# Fitting a helical minibinder to an ester cyclase

How does a small protein grip a surface where hydrophobic side chains sit among arginines and exposed backbone groups? It has to cover the greasy parts without leaving polar atoms cut off from both water and a partner. That is the problem at this site on an ester cyclase from Pseudomonadota. All structures and outcomes here are computed predictions, not laboratory measurements.

Target sequence: MRALDIIQRLHDLWNSGAIADIPLVYSPSFVAHMPKGWAQSTFEGHAGARAMLLRIRTAFPDWREEILDTIETANKVVTRYRSSGINTGPLDDVLPTGRKIVVEEISIYRVADGLVQEQWCLVDDLAFARQLGLLQ

Starting binder: ESEREKYIKKSLRESIAFLEELLDQAEERLEDLEDGDGGDDGEREAAAQRRHIRFLRINLRQTQQALEKLD

In silico complex, binder last:
Amino acid sequence: MRALDIIQRLHDLWNSGAIADIPLVYSPSFVAHMPKGWAQSTFEGHAGARAMLLRIRTAFPDWREEILDTIETANKVVTRYRSSGINTGPLDDVLPTGRKIVVEEISIYRVADGLVQEQWCLVDDLAFARQLGLLQ
Amino acid sequence: ESEREKYIKKSLRESIAFLEELLDQAEERLEDLEDGDGGDDGEREAAAQRRHIRFLRINLRQTQQALEKLD
Repeated sequence: MRALDIIQRLHDLWNSGAIADIPLVYSPSFVAHMPKGWAQSTFEGHAGARAMLLRIRTAFPDWREEILDTIETANKVVTRYRSSGINTGPLDDVLPTGRKIVVEEISIYRVADGLVQEQWCLVDDLAFARQLGLLQ
Repeated sequence: ESEREKYIKKSLRESIAFLEELLDQAEERLEDLEDGDGGDDGEREAAAQRRHIRFLRINLRQTQQALEKLD
């Protein structure tokens, strides 16, 4: 299976929210480096993947990721994708705002043994916070 | 039983326990929201909590079914 196919499964997982698929996509040794605007930005293993997914799906039950561009190497995949959702649930300690967000993200994934081993995610945290009405 | 199958089963069992705990907490929070008089904000929050509970229940069922298929 190509690294690109694994990353497509990853984005499908984020679009479905199906927690049962986590061990099919993520390594037990997975490490995520999420944007620094997150209260916790480092996550590990399947428990970490579960926590990341639920954080987003709680705040944005309609969360969607649309791949806009992909770069594949032998052991890494980079995706640029558009993420969107309406904030109808709590995000950490923040009450739902009812606002829609649309942001672009870039993630670098390291893939080995048919599983995602590591992720580095960057997003414009300022744009995200402004769209939610949390900044002036 | 392969090593891959072992860690998948372990992950599914952990996910079930996690979802059960979250569902209990979410149902307690919904009870608090329904007992309170939060006005329009409280009603919107309760509706969001009900959608969250449905999401957790669906995921719990799907995760249990996935584990059963491996056993």

The binder's first helix runs past target residues I19, A20, P23, L24, P28, H46, R50 and L54. Its second meets target G17, I19, L54, R57 and T58. Each mutant is made from the best design so far and compared with it, and only improvements are carried forward.

## 1. R to E at position 51

Replacing R with E at position 51, on the binder's second helix, leaves the modelled interaction about the same. The arginine only grazes target T88, and the glutamate finds no lasting partner. With so little contact, reversing the charge seems to matter little, and R51 stays.

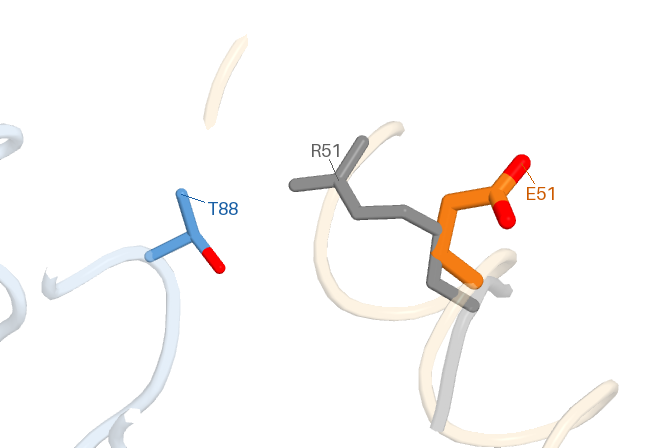
R to E at position 51 beside target T88, with the old side chain in gray, the new one in orange and target residues in blue. Only one of the repeated predictions is pictured each time, with dashes for its possible hydrogen bonds; only those that persist from model to model count as bonds in the text.

## 2. L to F at position 22

On the first helix, L to F at position 22 is expected neither to help nor to hurt. The ring rests against target L54, which the leucine only brushed, and binder R29, E45 and A48 reach target P90, P96 and T88, respectively. However, binder F55 loses touch with target L54, which may offset those gains. L22 stays.

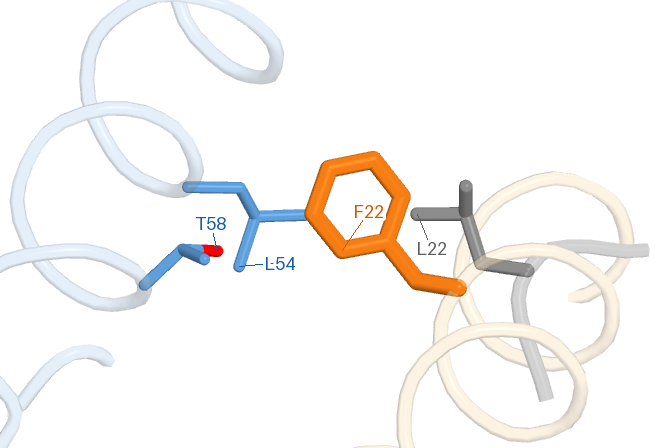
L to F at position 22, with target L54 and T58.

## 3. L to F at position 22 and H to Y at position 52

Pairing L to F at position 22 with H to Y at position 52 is strongly disfavored by the calculation. Binder H52 normally lies against target T58, but this mutant cannot be placed reliably, so its contacts are unknown. Since F22 alone was tolerated, the likely trouble is the larger tyrosine, by itself or together with F22. Neither is kept.

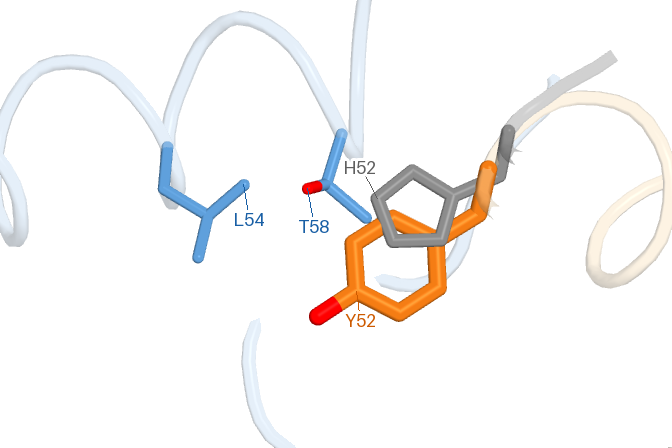
H to Y at position 52, with target L54 and T58.

## 4. R to Y at position 44

The calculation is indifferent to R to Y at position 44, on the second helix. The arginine skims target P96, T97 and G98, while the tyrosine skims target T88 and G98. Neither settles onto the surface, which suggests a peripheral position, and R44 remains.

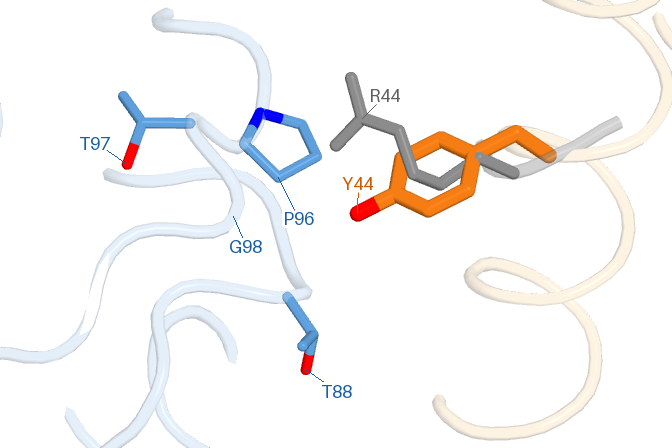
R to Y at position 44, with target T88, P96, T97 and G98.

## 5. S to L at position 15

With S to L at position 15, the modelled interaction gets much weaker. This first-helix serine forms a hydrogen bond to target R50, whereas the mutant has no dependable bound structure. Leucine cannot make that bond and needs more room, so lost polarity, crowding or both could be responsible. S15 stays.

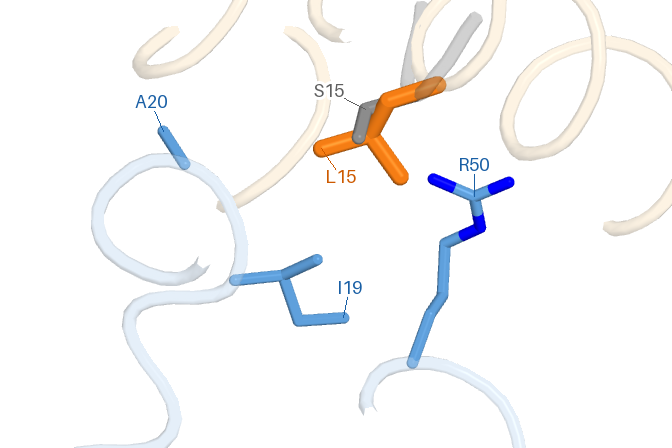
S to L at position 15, with target I19, A20 and R50.

## 6. L to Y at position 12

Changing L to Y at position 12, also on the first helix, is expected to help. The leucine contacts target A20. Tyrosine keeps that contact, extends to target P23 and forms a hydrogen bond to the backbone of target A20. A flat ring tipped with a hydroxyl plausibly suits this mix of small nonpolar residues and accessible backbone. This becomes the best design so far.

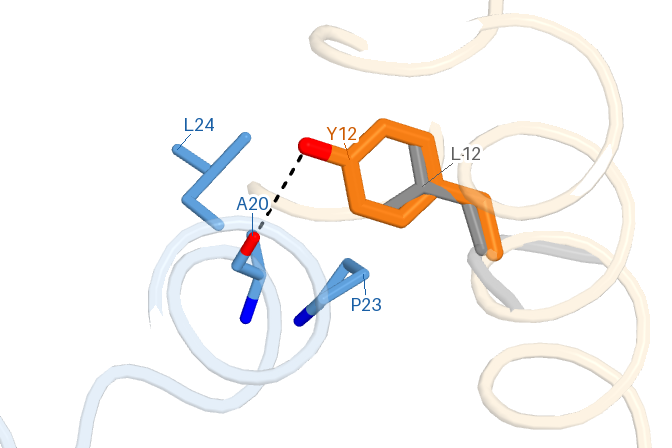
L to Y at position 12, with target A20, P23 and L24.

## 7. A to N at position 48

A to N at position 48 is favored by the calculation. On the second helix, both side chains make only glancing contact with target T88, so the direct contacts do not explain the gain. Binder R51 now leans on target P61, hinting at a small adjustment of the helix. N48 is carried forward with Y12.

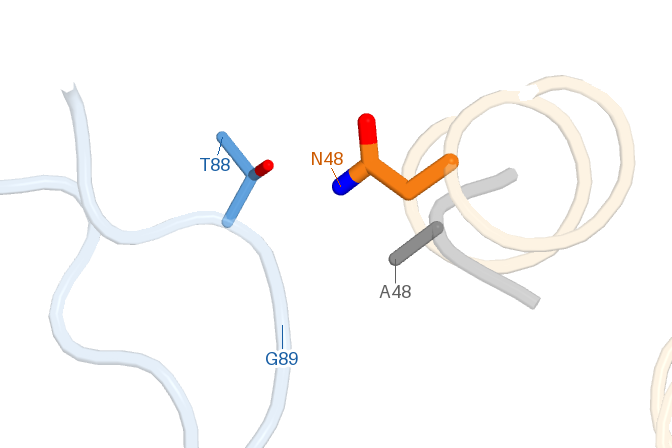
A to N at position 48, with target T88 and G89.

## 8. Y to V at position 12

Replacing Y with V at position 12 is expected to hurt badly. Valine still touches target A20 but gives up the backbone hydrogen bond and the contact with target P23. Binder S15 gains contact with target I19, while binder R51 and F55 lose target P61 and G17, respectively. Short, branched valine probably lacks the reach needed here, and it is also a relatively poor helix former. Y12 stays.

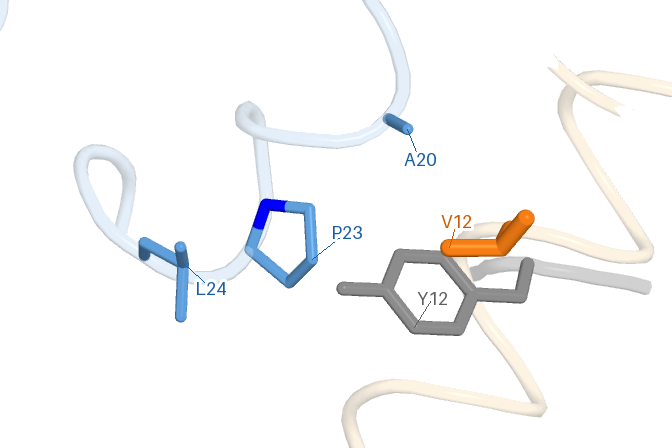
Y to V at position 12, with target A20, P23 and L24.

## 9. I to V at position 8

I to V at position 8 makes little predicted difference. From the first helix, either side chain sits against target P23, so isoleucine's extra carbon appears dispensable. The best design so far keeps I8.

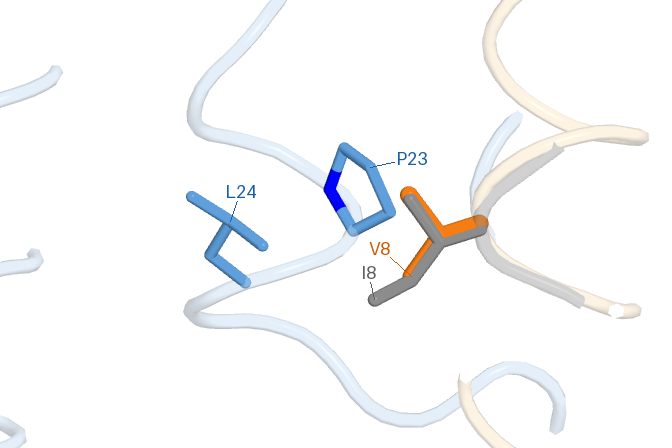
I to V at position 8, with target P23 and L24.

## 10. Y to T at position 7

After Y to T at position 7, the modelled interaction holds steady. Near the start of the first helix, tyrosine touches target P28 and H46, while threonine reaches only P28. The ring's contact with the histidine apparently adds little, but without an improvement Y7 is retained.

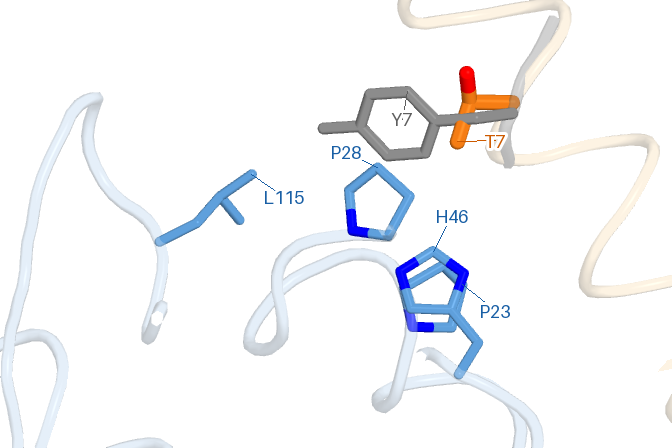
Y to T at position 7, with target P23, P28, H46 and L115.

## 11. L to F at position 19 and L to I at position 22

Together, L to F at position 19 and L to I at position 22 make the modelled interaction far weaker. Binder F19 contacts target I19, as the leucine did, while binder I22 barely reaches target L54, which L22 now rests against in the best design so far. The ring's bulk or isoleucine's branching near the backbone may disturb the first helix's fit, but the effects cannot be separated. Both are dropped.

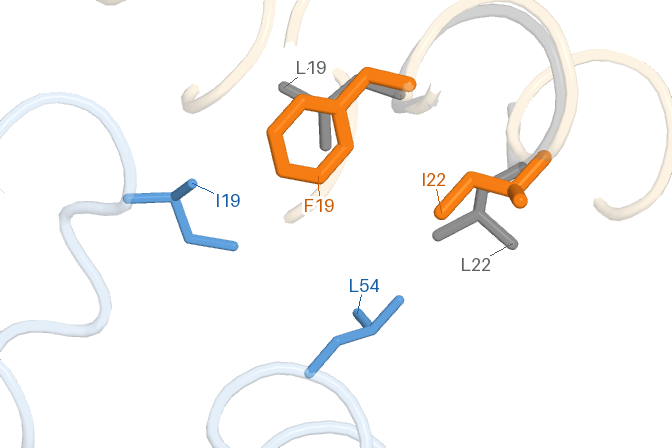
L to F at position 19 and L to I at position 22, with target I19 and L54.

## 12. Y to D at position 7 and N to Q at position 59

Y to D at position 7 combined with N to Q at position 59 comes out about even in the calculation. Binder D7 keeps target P28 but loses target H46. On the second helix, N59 forms hydrogen bonds to the backbone of target G17 and I19. The longer glutamine keeps its bond and packing only with I19, which binder L19 no longer contacts. Retaining an amide may be enough to preserve the fit, but neither replacement is adopted.

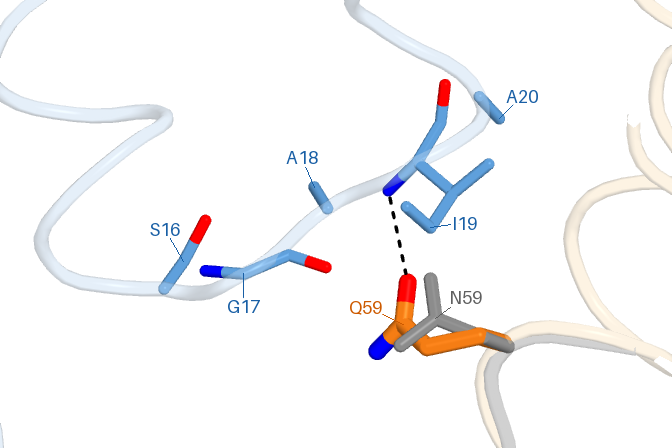
N to Q at position 59, with target residues S16 through A20.

## 13. L to I at position 19

Swapping L for I at position 19 has no clear predicted effect. Both isomers nestle against target I19, suggesting that this hydrophobic contact accepts a different shape of the same size. Binder L19 stays.

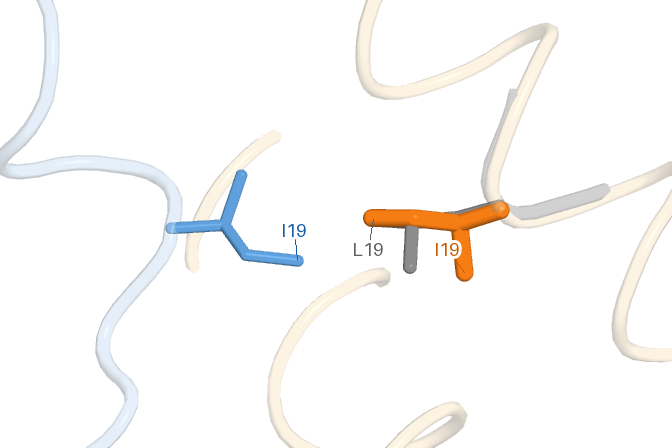
L to I at binder position 19, with target I19.

## 14. L to Q at position 22

L to Q at position 22 is neither favored nor disfavored by the calculation. Glutamine maintains the contact with target L54, perhaps using its methylene groups while the amide stays near water. A fully hydrophobic side chain seems unnecessary here, though L22 remains.

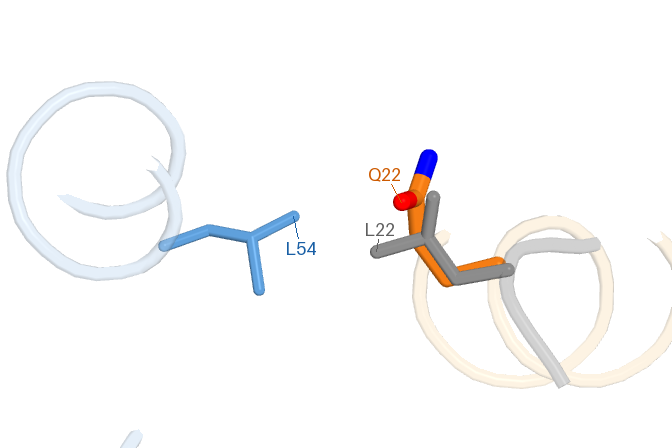
L to Q at position 22, with target L54.

## 15. F to L at position 55

Changing F to L at position 55 is expected to hurt. From the second helix, the phenylalanine spreads across target G17, L54 and R57. Leucine loses these contacts and only brushes target P61. A broad ring is probably better able to span the space between the glycine and the arginine's long side chain, and F55 is kept.

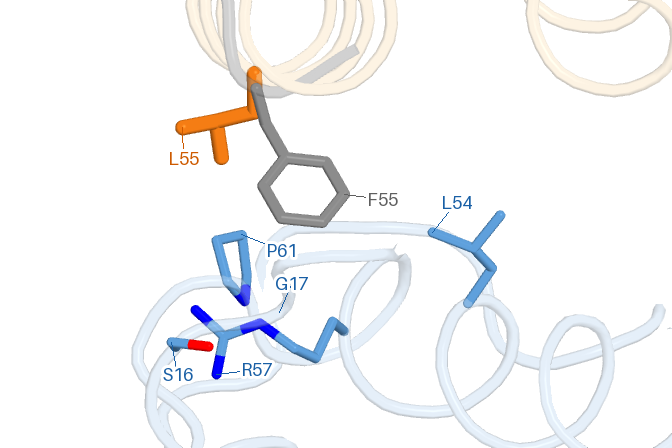
F to L at position 55, with target G17, L54, R57 and P61.

## 16. N to Y at position 59

N to Y at position 59 is heavily disfavored by the calculation. Tyrosine lies against target G17, I19 and L54 and forms a hydrogen bond to target R57, but the asparagine's bonds to the target backbone disappear. Binder F55 also leaves target G17 and R57 for P61, while binder I8 picks up target L24. The new contacts apparently cannot repay the lost backbone bonds and the disturbance to F55. N59 stays.

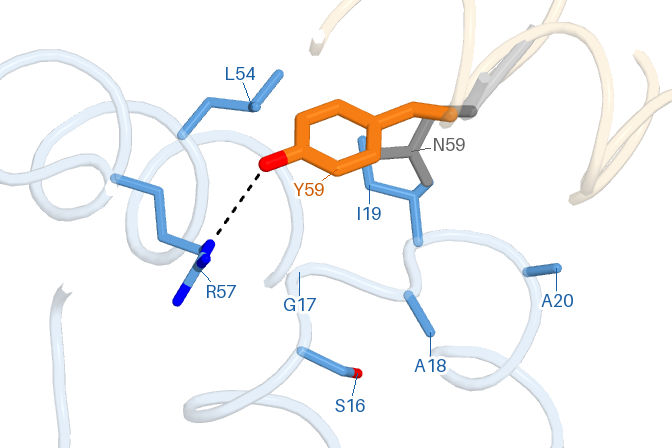
N to Y at position 59, with target G17, I19, L54 and R57.

## 17. Y to D at position 7 and F to V at position 18

With Y to D at position 7 and F to V at position 18, the modelled interaction gets stronger. Binder D7 again keeps target P28 and loses target H46. Further along the first helix, V18 only grazes target R50 and L54, which the phenylalanine covered, and binder E14 forms a salt bridge with target R50.

Removing the ring may let those opposite charges meet. D7 brought no gain alongside Q59, but neither of the present replacements is tested alone, so the credit belongs to the pair. Both are kept.

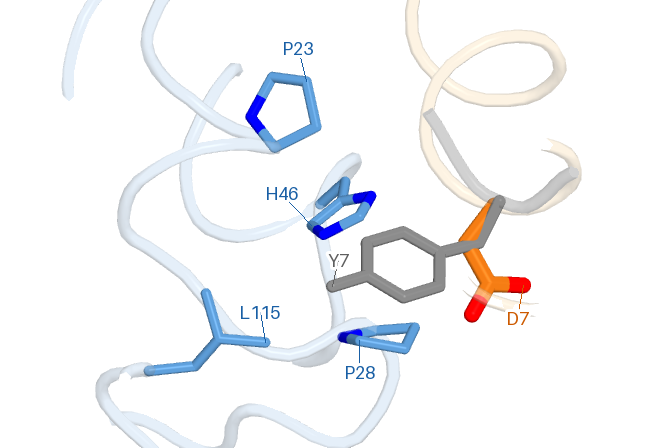
Y to D at position 7, with target P23, P28, H46 and L115.

## What this target wants from a binder

The best design overall is mutant 17, which carries D7, Y12, V18 and N48. The calculation favors it by a wide margin over the starting binder and predicts its interface with confidence.

Final binder: ESEREKDIKKSYRESIAVLEELLDQAEERLEDLEDGDGGDDGEREAANQRRHIRFLRINLRQTQQALEKLD

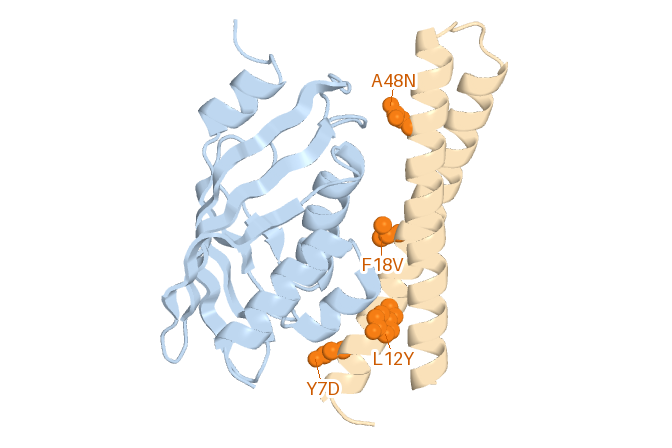
The final complex, with the target in pale blue, the binder in pale orange and side chains that differ from the start as orange spheres.

On the binder's first helix, the predictions favor tyrosine at position 12, where it covers target A20 and P23 and bonds to the backbone. They also favor polar partners for target R50: a small serine at position 15 and a glutamate at 14, whose salt bridge appears with the D7 and V18 pair. Medium aliphatic side chains suit positions 8 and 19, against target P23 and I19, while leucine or glutamine at 22 can meet target L54.

On the second helix, the predictions favor phenylalanine at position 55 against target G17 and R57, and an amide at 59 to bond with the backbone around target I19. Histidine at 52 fits beside target T58, and asparagine at 48 is expected to help near target T88, possibly indirectly. Binder positions 7, 44 and 51 appear more forgiving.

The replacements to avoid, by these predictions, are valine at 12, leucine at 15 or 55, tyrosine at 59, and the binder combinations F19 with I22 and F22 with Y52. In the models, this surface rewards rings where they can spread over nonpolar groups, and compact polar side chains where its backbone or R50 offers a hydrogen bond.